# Reading a nanobody interface, swap by swap

The nanobody covers a patch of strands and loops on pyrimidine/purine nucleoside phosphorylase from Synergistota, where aromatic side chains lie among polar and charged ones.

Target sequence: MNVIKNVDIAVNANVYNDGKVTSRTFWTKEGMKKTIGILLPGRYSFSTDGEEKVEITSGFIEVKIHPSCSWVRYGEGEFYVLPASTSFELQCKEIVEYVCSYSNN

Starting nanobody: EVQLVESGGGLVKPGGSLRLSCAASGRTSGIQVMAWFRQAPGKEREFVSAISRNGYAIYADSVKGRFTISRDNAKNSLYLQMNSLRAEDTAVYYCAASNPNRITIDESSFRYWGQGTLVTVSS

Computed backbone of the complex, before any changes:
Amino acid sequence: MNVIKNVDIAVNANVYNDGKVTSRTFWTKEGMKKTIGILLPGRYSFSTDGEEKVEITSGFIEVKIHPSCSWVRYGEGEFYVLPASTSFELQCKEIVEYVCSYSNN
Amino acid sequence: EVQLVESGGGLVKPGGSLRLSCAASGRTSGIQVMAWFRQAPGKEREFVSAISRNGYAIYADSVKGRFTISRDNAKNSLYLQMNSLRAEDTAVYYCAASNPNRITIDESSFRYWGQGTLVTVSS
């Protein structure tokens, strides 16, 4: 249905948490770095290096971005922004699919 | 295809300092995150510190203010300056590296590992 065309794609996957969070890096024709990925049900902690914009393409995820103590819920078609050098937590009760866009410093 | 070799471990008295080094070789251009983990006798391996390619560092609470992580991207080297050492810091220290951009404390997210270097803190 939704297709991202004409990309360079990394042959090897990005794997976190024993395979419960995975993604694949690709670059658009304009040279923009993105990842497309899956989270299995669970709770996960990460920190960003650069800024990330995360668009949810399937499923329902809750996000807590330090220093906030509140979980915010996002579903298909919604997005959230993670500032650079920021800790955050994710949780989901179902499989979640997403596309992440990166801003390099 | 990436090899990590630690050095700098040894015996030190409480309150002392050590500096650990880790040299990365092989196909290092894809490495985004480097980290130190440690394993004390009879315990599970635990996170110590990680640093991104751009120099953003995170630390386990137990070492904040005492340990400083750094990296030299030109030499493909990782360092851990350990100050104010305590008996509970006694462990084998492991260098680890990963390709993904996001920084994590989860050891299963690191693809490459060194052999470890022993640090003993004893009077």

The patch includes the target's Tyr16, Phe46, Ser47 and Phe88 in strands, and its Asn17, Asp18 and Asp49 in loops. Facing them are the binder's CDR2 and CDR3 loops. Numbering is sequential along each chain rather than following an antibody scheme.

All structures and outcomes here come from computed predictions, not measurements. Every swap is in the binder, and each variant is compared with the baseline, the best design up to that point.

## 1. Arg102 to Tyr

Problem: Does Arg102 to Tyr, in CDR3, strengthen the binder's hold on the target?

Solution: No, predicted binding gets weaker, and Arg stays. Both side chains lie against the target's Tyr16, Phe46, Glu52 and Phe88, but the salt bridge to Glu52 becomes a hydrogen bond. Losing the charge pair while fitting in a rigid ring may outweigh a new backbone hydrogen bond from binder Asn101 to target Tyr16.

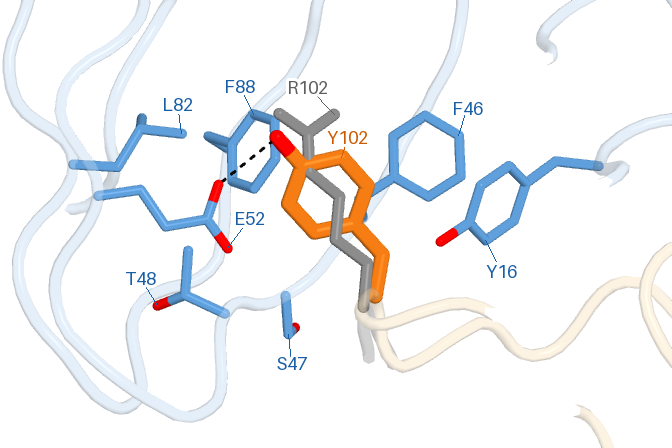
Arg102 to Tyr, with the old side chain gray, the new one orange, and target residues including Tyr16, Phe46 and Glu52 blue. Only one of the repeated predictions is pictured each time, with dashes for its possible hydrogen bonds; the discussion ignores those that don't recur across predictions.

## 2. Tyr56 to Thr

Problem: How does Tyr56 to Thr, in CDR2, change affinity?

Solution: It probably leaves predicted affinity unchanged, so the baseline stands. Thr still touches target Ser85 but hydrogen-bonds to target Asp49 instead of the Ser85 backbone. Binder Asp106 also loses its hydrogen bond to target Asn17. The ring seems dispensable in this setting.

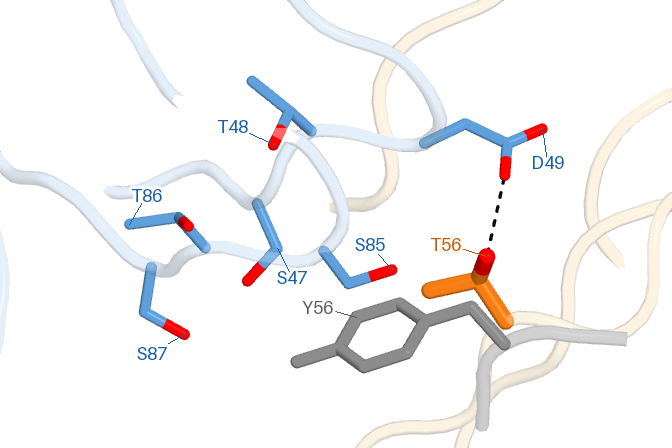
Tyr56 to Thr beside target Asp49 and Ser85.

## 3. Ser109 to Asn

Problem: Could you tell me whether Ser109 to Asn, in CDR3, loses or gains affinity?

Solution: It loses a great deal of predicted affinity and is dropped. Ser rests on target Tyr16 and hydrogen-bonds to the backbone of target Asn17. With Asn, the binder cannot be placed reliably, perhaps because the longer side chain does not fit.

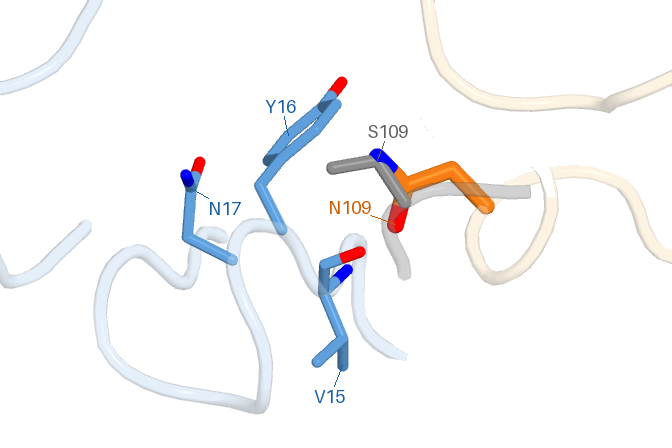
Ser109 to Asn near target Val15, Tyr16 and Asn17.

## 4. Pro100 to Val and Arg102 to Leu

Problem: Do Pro100 to Val and Arg102 to Leu, both in CDR3, do anything to binding at all?

Solution: Yes, they strengthen modelled binding, and this variant becomes the baseline. Val, like Pro, sits against target Asn14 and Tyr16. Leu gives up the salt bridge to target Glu52, keeps the aromatic contacts and adds target Thr48. Binder Asn101 gains a backbone hydrogen bond to target Tyr16 and contact with target Tyr102. A nonpolar Leu plausibly suits its aromatic neighbours, but neither swap can be credited alone.

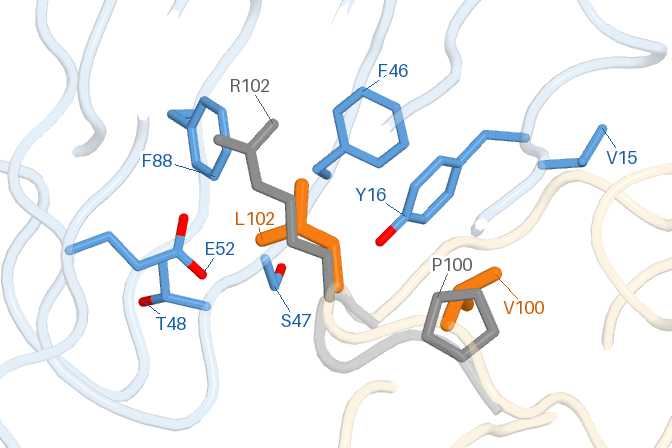
Pro100 to Val and Arg102 to Leu with target Tyr16, Phe46, Thr48, Glu52 and Phe88.

## 5. Ile103 to Leu and Asp106 to Thr

Problem: In your view, are the CDR3 swaps Ile103 to Leu and Asp106 to Thr a gain or a loss?

Solution: Seemingly a large loss in computed binding, so neither is kept. Ile103 lies against target Ser47 and pairs with it backbone to backbone, while Asp106 touches target Asn17. The variant has no dependable pose, leaving it unclear whether the altered branching or the lost charge matters more.

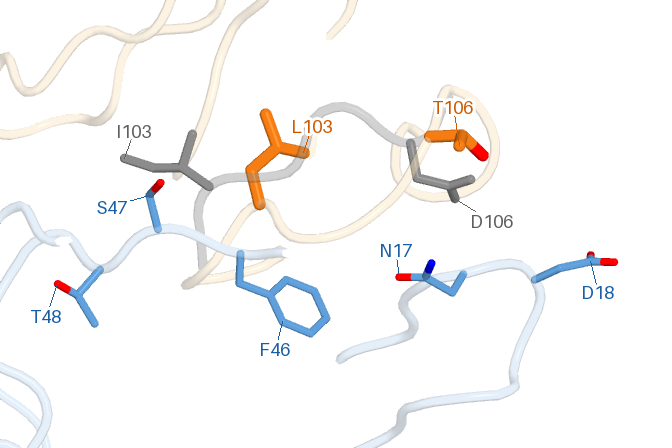
Ile103 to Leu and Asp106 to Thr, laid onto the earlier design's pose, near target Asn17 and Ser47.

## 6. Asn54 to Ser and Ser109 to Trp

Problem: Do Asn54 to Ser in CDR2 and Ser109 to Trp in CDR3 tighten the binder's hold?

Solution: No, predicted binding gets far weaker, and both are discarded. Asn54 hydrogen-bonds to target Asp49 in the baseline, whereas the variant's placement is uncertain. Crowding by Trp near target Tyr16 would agree with variant 3, though shortening residue 54 may contribute.

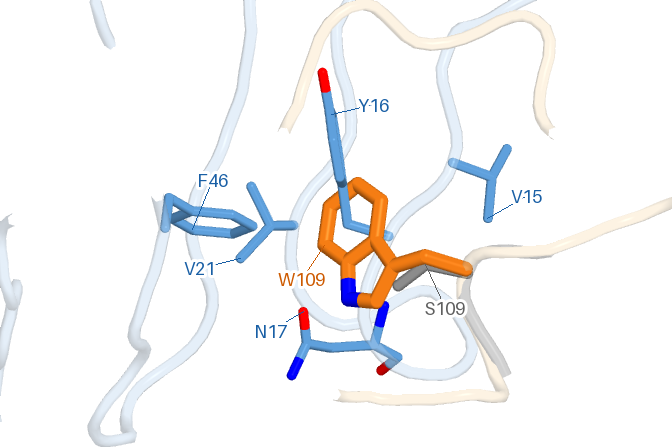
Ser109 to Trp, laid onto the earlier design's pose, beside target Tyr16, Asn17 and Phe46.

## 7. Ser52 to Gly

Problem: How does Ser52 to Gly, in CDR2, change affinity?

Solution: It probably lowers it, with a steep predicted drop, so the baseline stands. Ser touches target Asp49 and hydrogen-bonds to it. Gly has no hydroxyl to offer, and no convincing pose emerges, suggesting that this particular baseline relies on that contact.

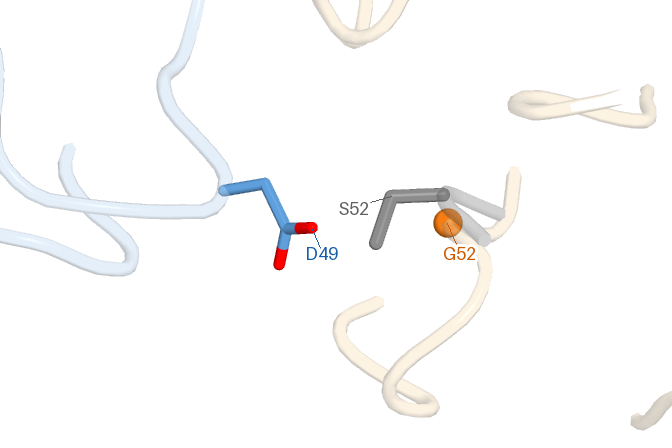
Ser52 to Gly beside target Asp49.

## 8. Leu102 to Thr

Problem: Please tell me, does Leu102 to Thr lose or gain affinity relative to the baseline?

Solution: It loses heavily in expected affinity, and Leu stays. Thr still meets the target's Tyr16, Phe46 and Phe88 and adds a hydrogen bond to target Glu52, but no longer reaches target Thr48. A polar bond apparently cannot make up for Leu's larger nonpolar surface.

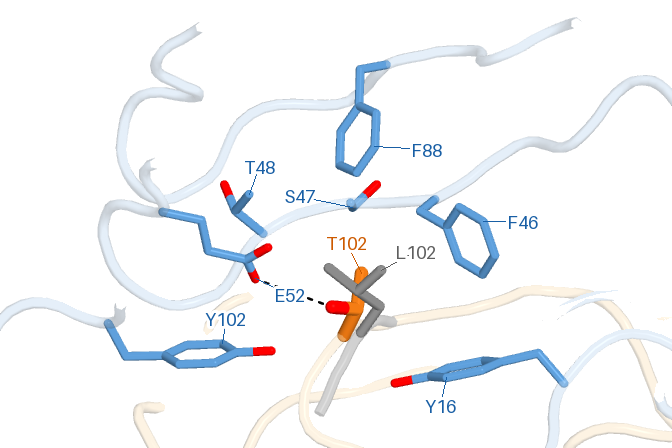
Leu102 to Thr among target Tyr16, Phe46, Thr48, Glu52 and Phe88.

## 9. Thr104 to Trp

Problem: Does Thr104 to Trp, in CDR3, do anything to binding?

Solution: Yes, it greatly weakens modelled binding and is set aside. Thr rests against target Phe46, while the Trp variant settles into no trustworthy pose. Aromatic rings often pair well, but there may be no room for one here.

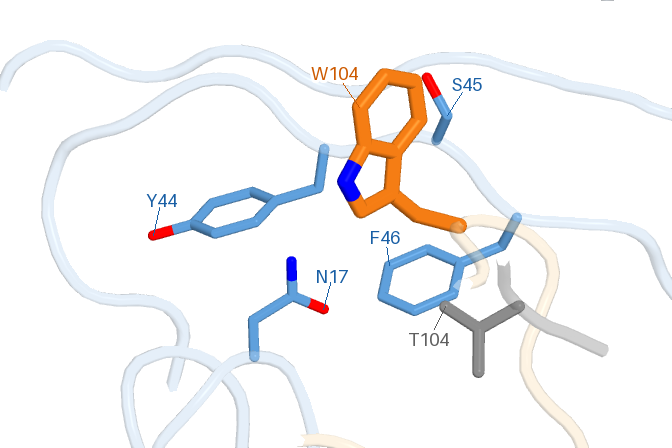
Thr104 to Trp, laid onto the earlier design's pose, near target Tyr44, Ser45 and Phe46.

## 10. Val100 to Phe and Ile103 to Phe

Problem: Would you call Val100 to Phe with Ile103 to Phe a gain or a loss?

Solution: Seemingly a large predicted loss, so the baseline is unchanged. Val100 contacts target Asn14 and Tyr16, and Ile103 lines up with target Ser47. With both enlarged, the binder has no reliable placement. Either ring might push CDR3 away from these strands.

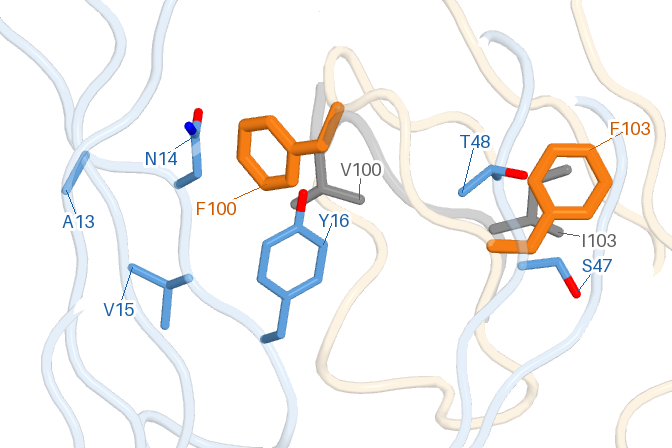
Val100 to Phe and Ile103 to Phe with target Asn14, Tyr16 and Ser47.

## 11. Val100 to Gly

Problem: Does Val100 to Gly strengthen the binder's hold?

Solution: Yes, predicted binding is far stronger, making this the new baseline. Val presses against target Asn14 and Tyr16, whereas Gly only grazes them, so the contacts do not explain the gain. Less bulk or a freer backbone may let the rest of CDR3 sit more comfortably.

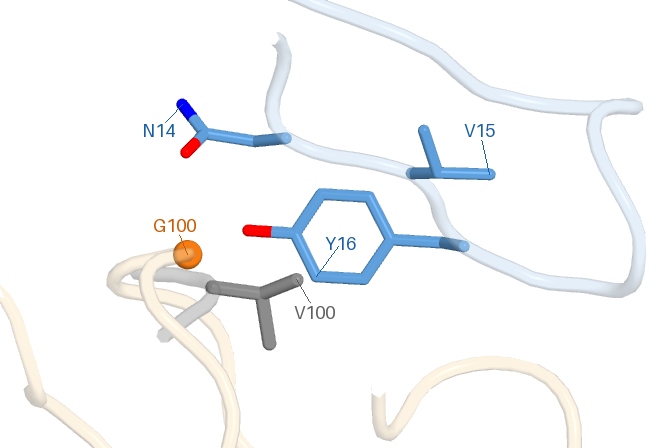
Val100 to Gly near target Asn14, Val15 and Tyr16.

## 12. Arg53 to Asn and Leu102 to Asp

Problem: How do Arg53 to Asn in CDR2 and Leu102 to Asp in CDR3 change affinity?

Solution: They are expected to lower it sharply, and neither is kept. Arg53 only brushes target Asp49, while Leu102 nestles among the target's aromatic rings. Neither replacement holds a steady contact. The binder shifts, and its Asn54 and Asp106 lose hydrogen bonds to target Asp49 and Asn17, respectively. A negative charge near those rings and target Glu52 is the likelier culprit, though it is not tested alone.

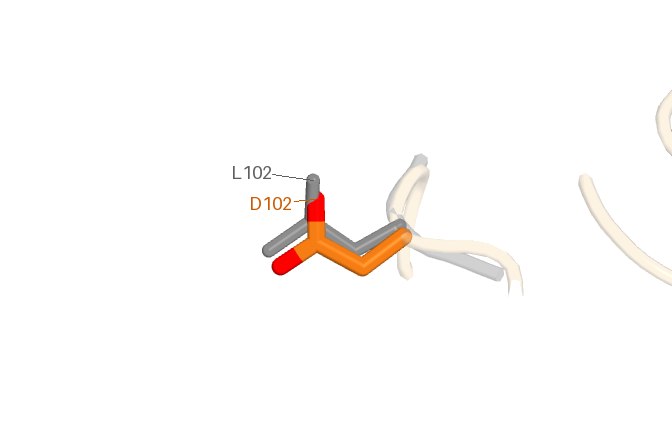
Leu102 to Asp, with the old binder laid onto the new pose and no target residue close enough to draw.

## 13. Ser52 to Gly

Problem: Could you say whether Ser52 to Gly loses or gains affinity against the present baseline?

Solution: It gains predicted affinity and joins the baseline. Gly hardly reaches target Asp49, and the side-chain hydrogen bonds from binder Ser52 and Asn54 are gone. Instead, the backbones of binder Arg53 and Tyr56 bond to Asp49, and Tyr56 also leans against it. Binder Leu102 loses touch with target Thr48.

Gly may let CDR2 wrap its backbone around the carboxylate. This design differs from variant 7 only in having Gly rather than Val at position 100, so the effect of a CDR2 swap evidently depends on CDR3.

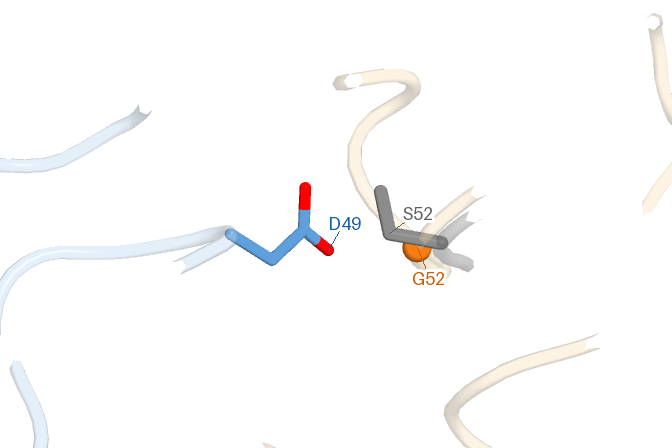
Ser52 to Gly next to target Asp49.

## 14. Gly55 to Ser

Problem: Does Gly55 to Ser, in CDR2, affect binding at all?

Solution: Not really; it is predicted to be neutral, and Gly stays. Either residue merely skims target Asp49, and the added hydroxyl appears to find no partner on the target.

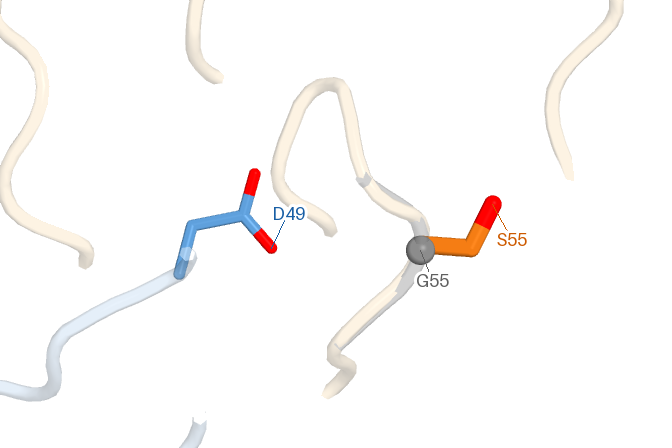
Gly55 to Ser near target Asp49.

## 15. Asn99 to His

Problem: Would you kindly judge whether Asn99 to His, in CDR3, is a gain or a loss?

Solution: Seemingly neither; computed binding is a wash, and Asn stays. Both side chains make only glancing contact with target Asn14, which probably leaves little to change.

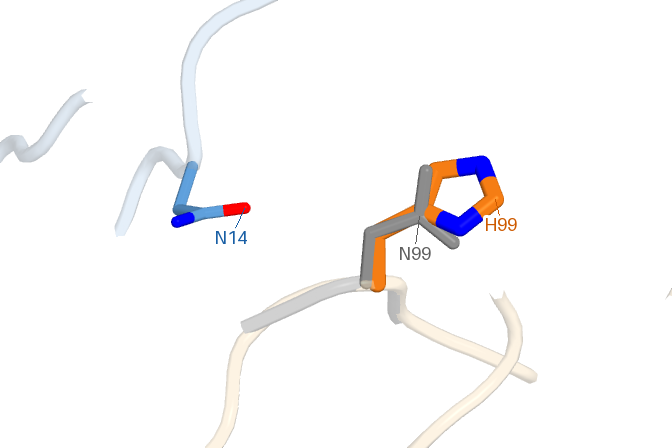
Asn99 to His near target Asn14.

## 16. Arg53 to Glu

Problem: Does Arg53 to Glu strengthen the binder's hold?

Solution: No, predicted binding stays roughly where it is, and Arg is retained. Residue 53 bonds to target Asp49 through its backbone in both designs, which may be why reversing the charge is tolerated. A new hydrogen bond from binder Gln32 to target Lys33 brings no clear benefit.

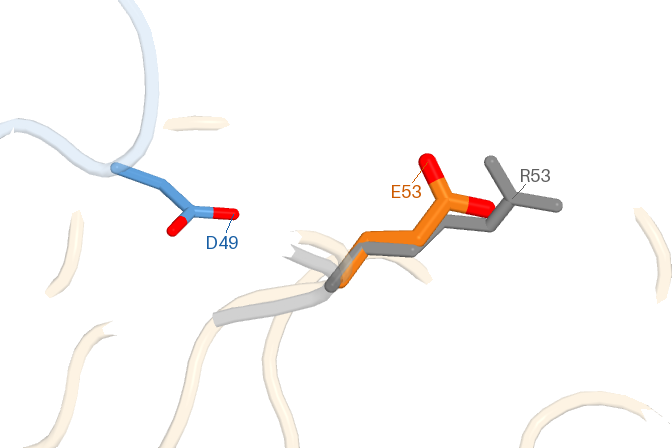
Arg53 to Glu beside target Asp49.

## What this target wants from a binder

The best design overall is variant 13: EVQLVESGGGLVKPGGSLRLSCAASGRTSGIQVMAWFRQAPGKEREFVSAIGRNGYAIYADSVKGRFTISRDNAKNSLYLQMNSLRAEDTAVYYCAASNGNLITIDESSFRYWGQGTLVTVSS

It differs from the start by Ser52 to Gly, Pro100 to Gly and Arg102 to Leu. Its interface is modelled with confidence, and its predicted binding is far better than the start's.

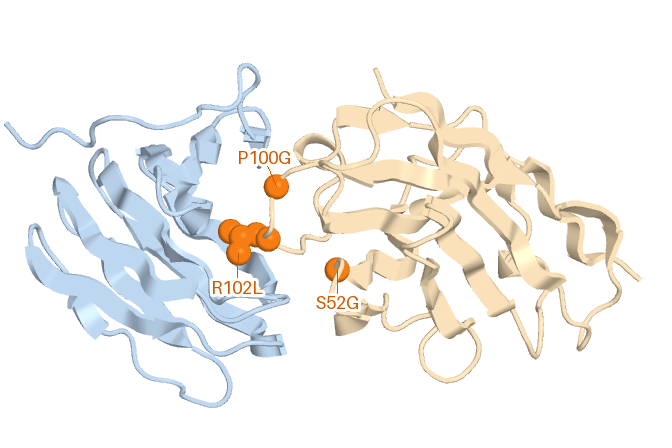
The whole final complex, with the target pale blue, the binder pale orange and the side chains that differ from the start as orange spheres.

In CDR3, the predictions favor a medium-sized nonpolar side chain, Leu, at position 102 against the target's Tyr16, Phe46 and Phe88, together with Gly at 100. Around these, binder Asn101 hydrogen-bonds to target Tyr16 and Lys33, binder Ile103 pairs with the backbone of target Ser47, and the binder's compact Thr104 rests on target Phe46. Short polar side chains on binder Asp106, Ser108 and Ser109 bond to the target's backbone at Asn17 and Asp18.

In CDR2, they favor backbone hydrogen bonds from positions 53, 54 and 56 to target Asp49. Gly at 52 helps when position 100 is Gly but hurts when it is Val. The single swaps tried at 53, 55, 56 and 99 make little difference.

The predictions argue against Tyr or Thr at 102, Trp at 104 and enlarging Ser109. Asp at 102, Phe at 100 and the swaps at 54, 103 and 106 also call for caution, although each fares badly as part of a pair and is never tested alone.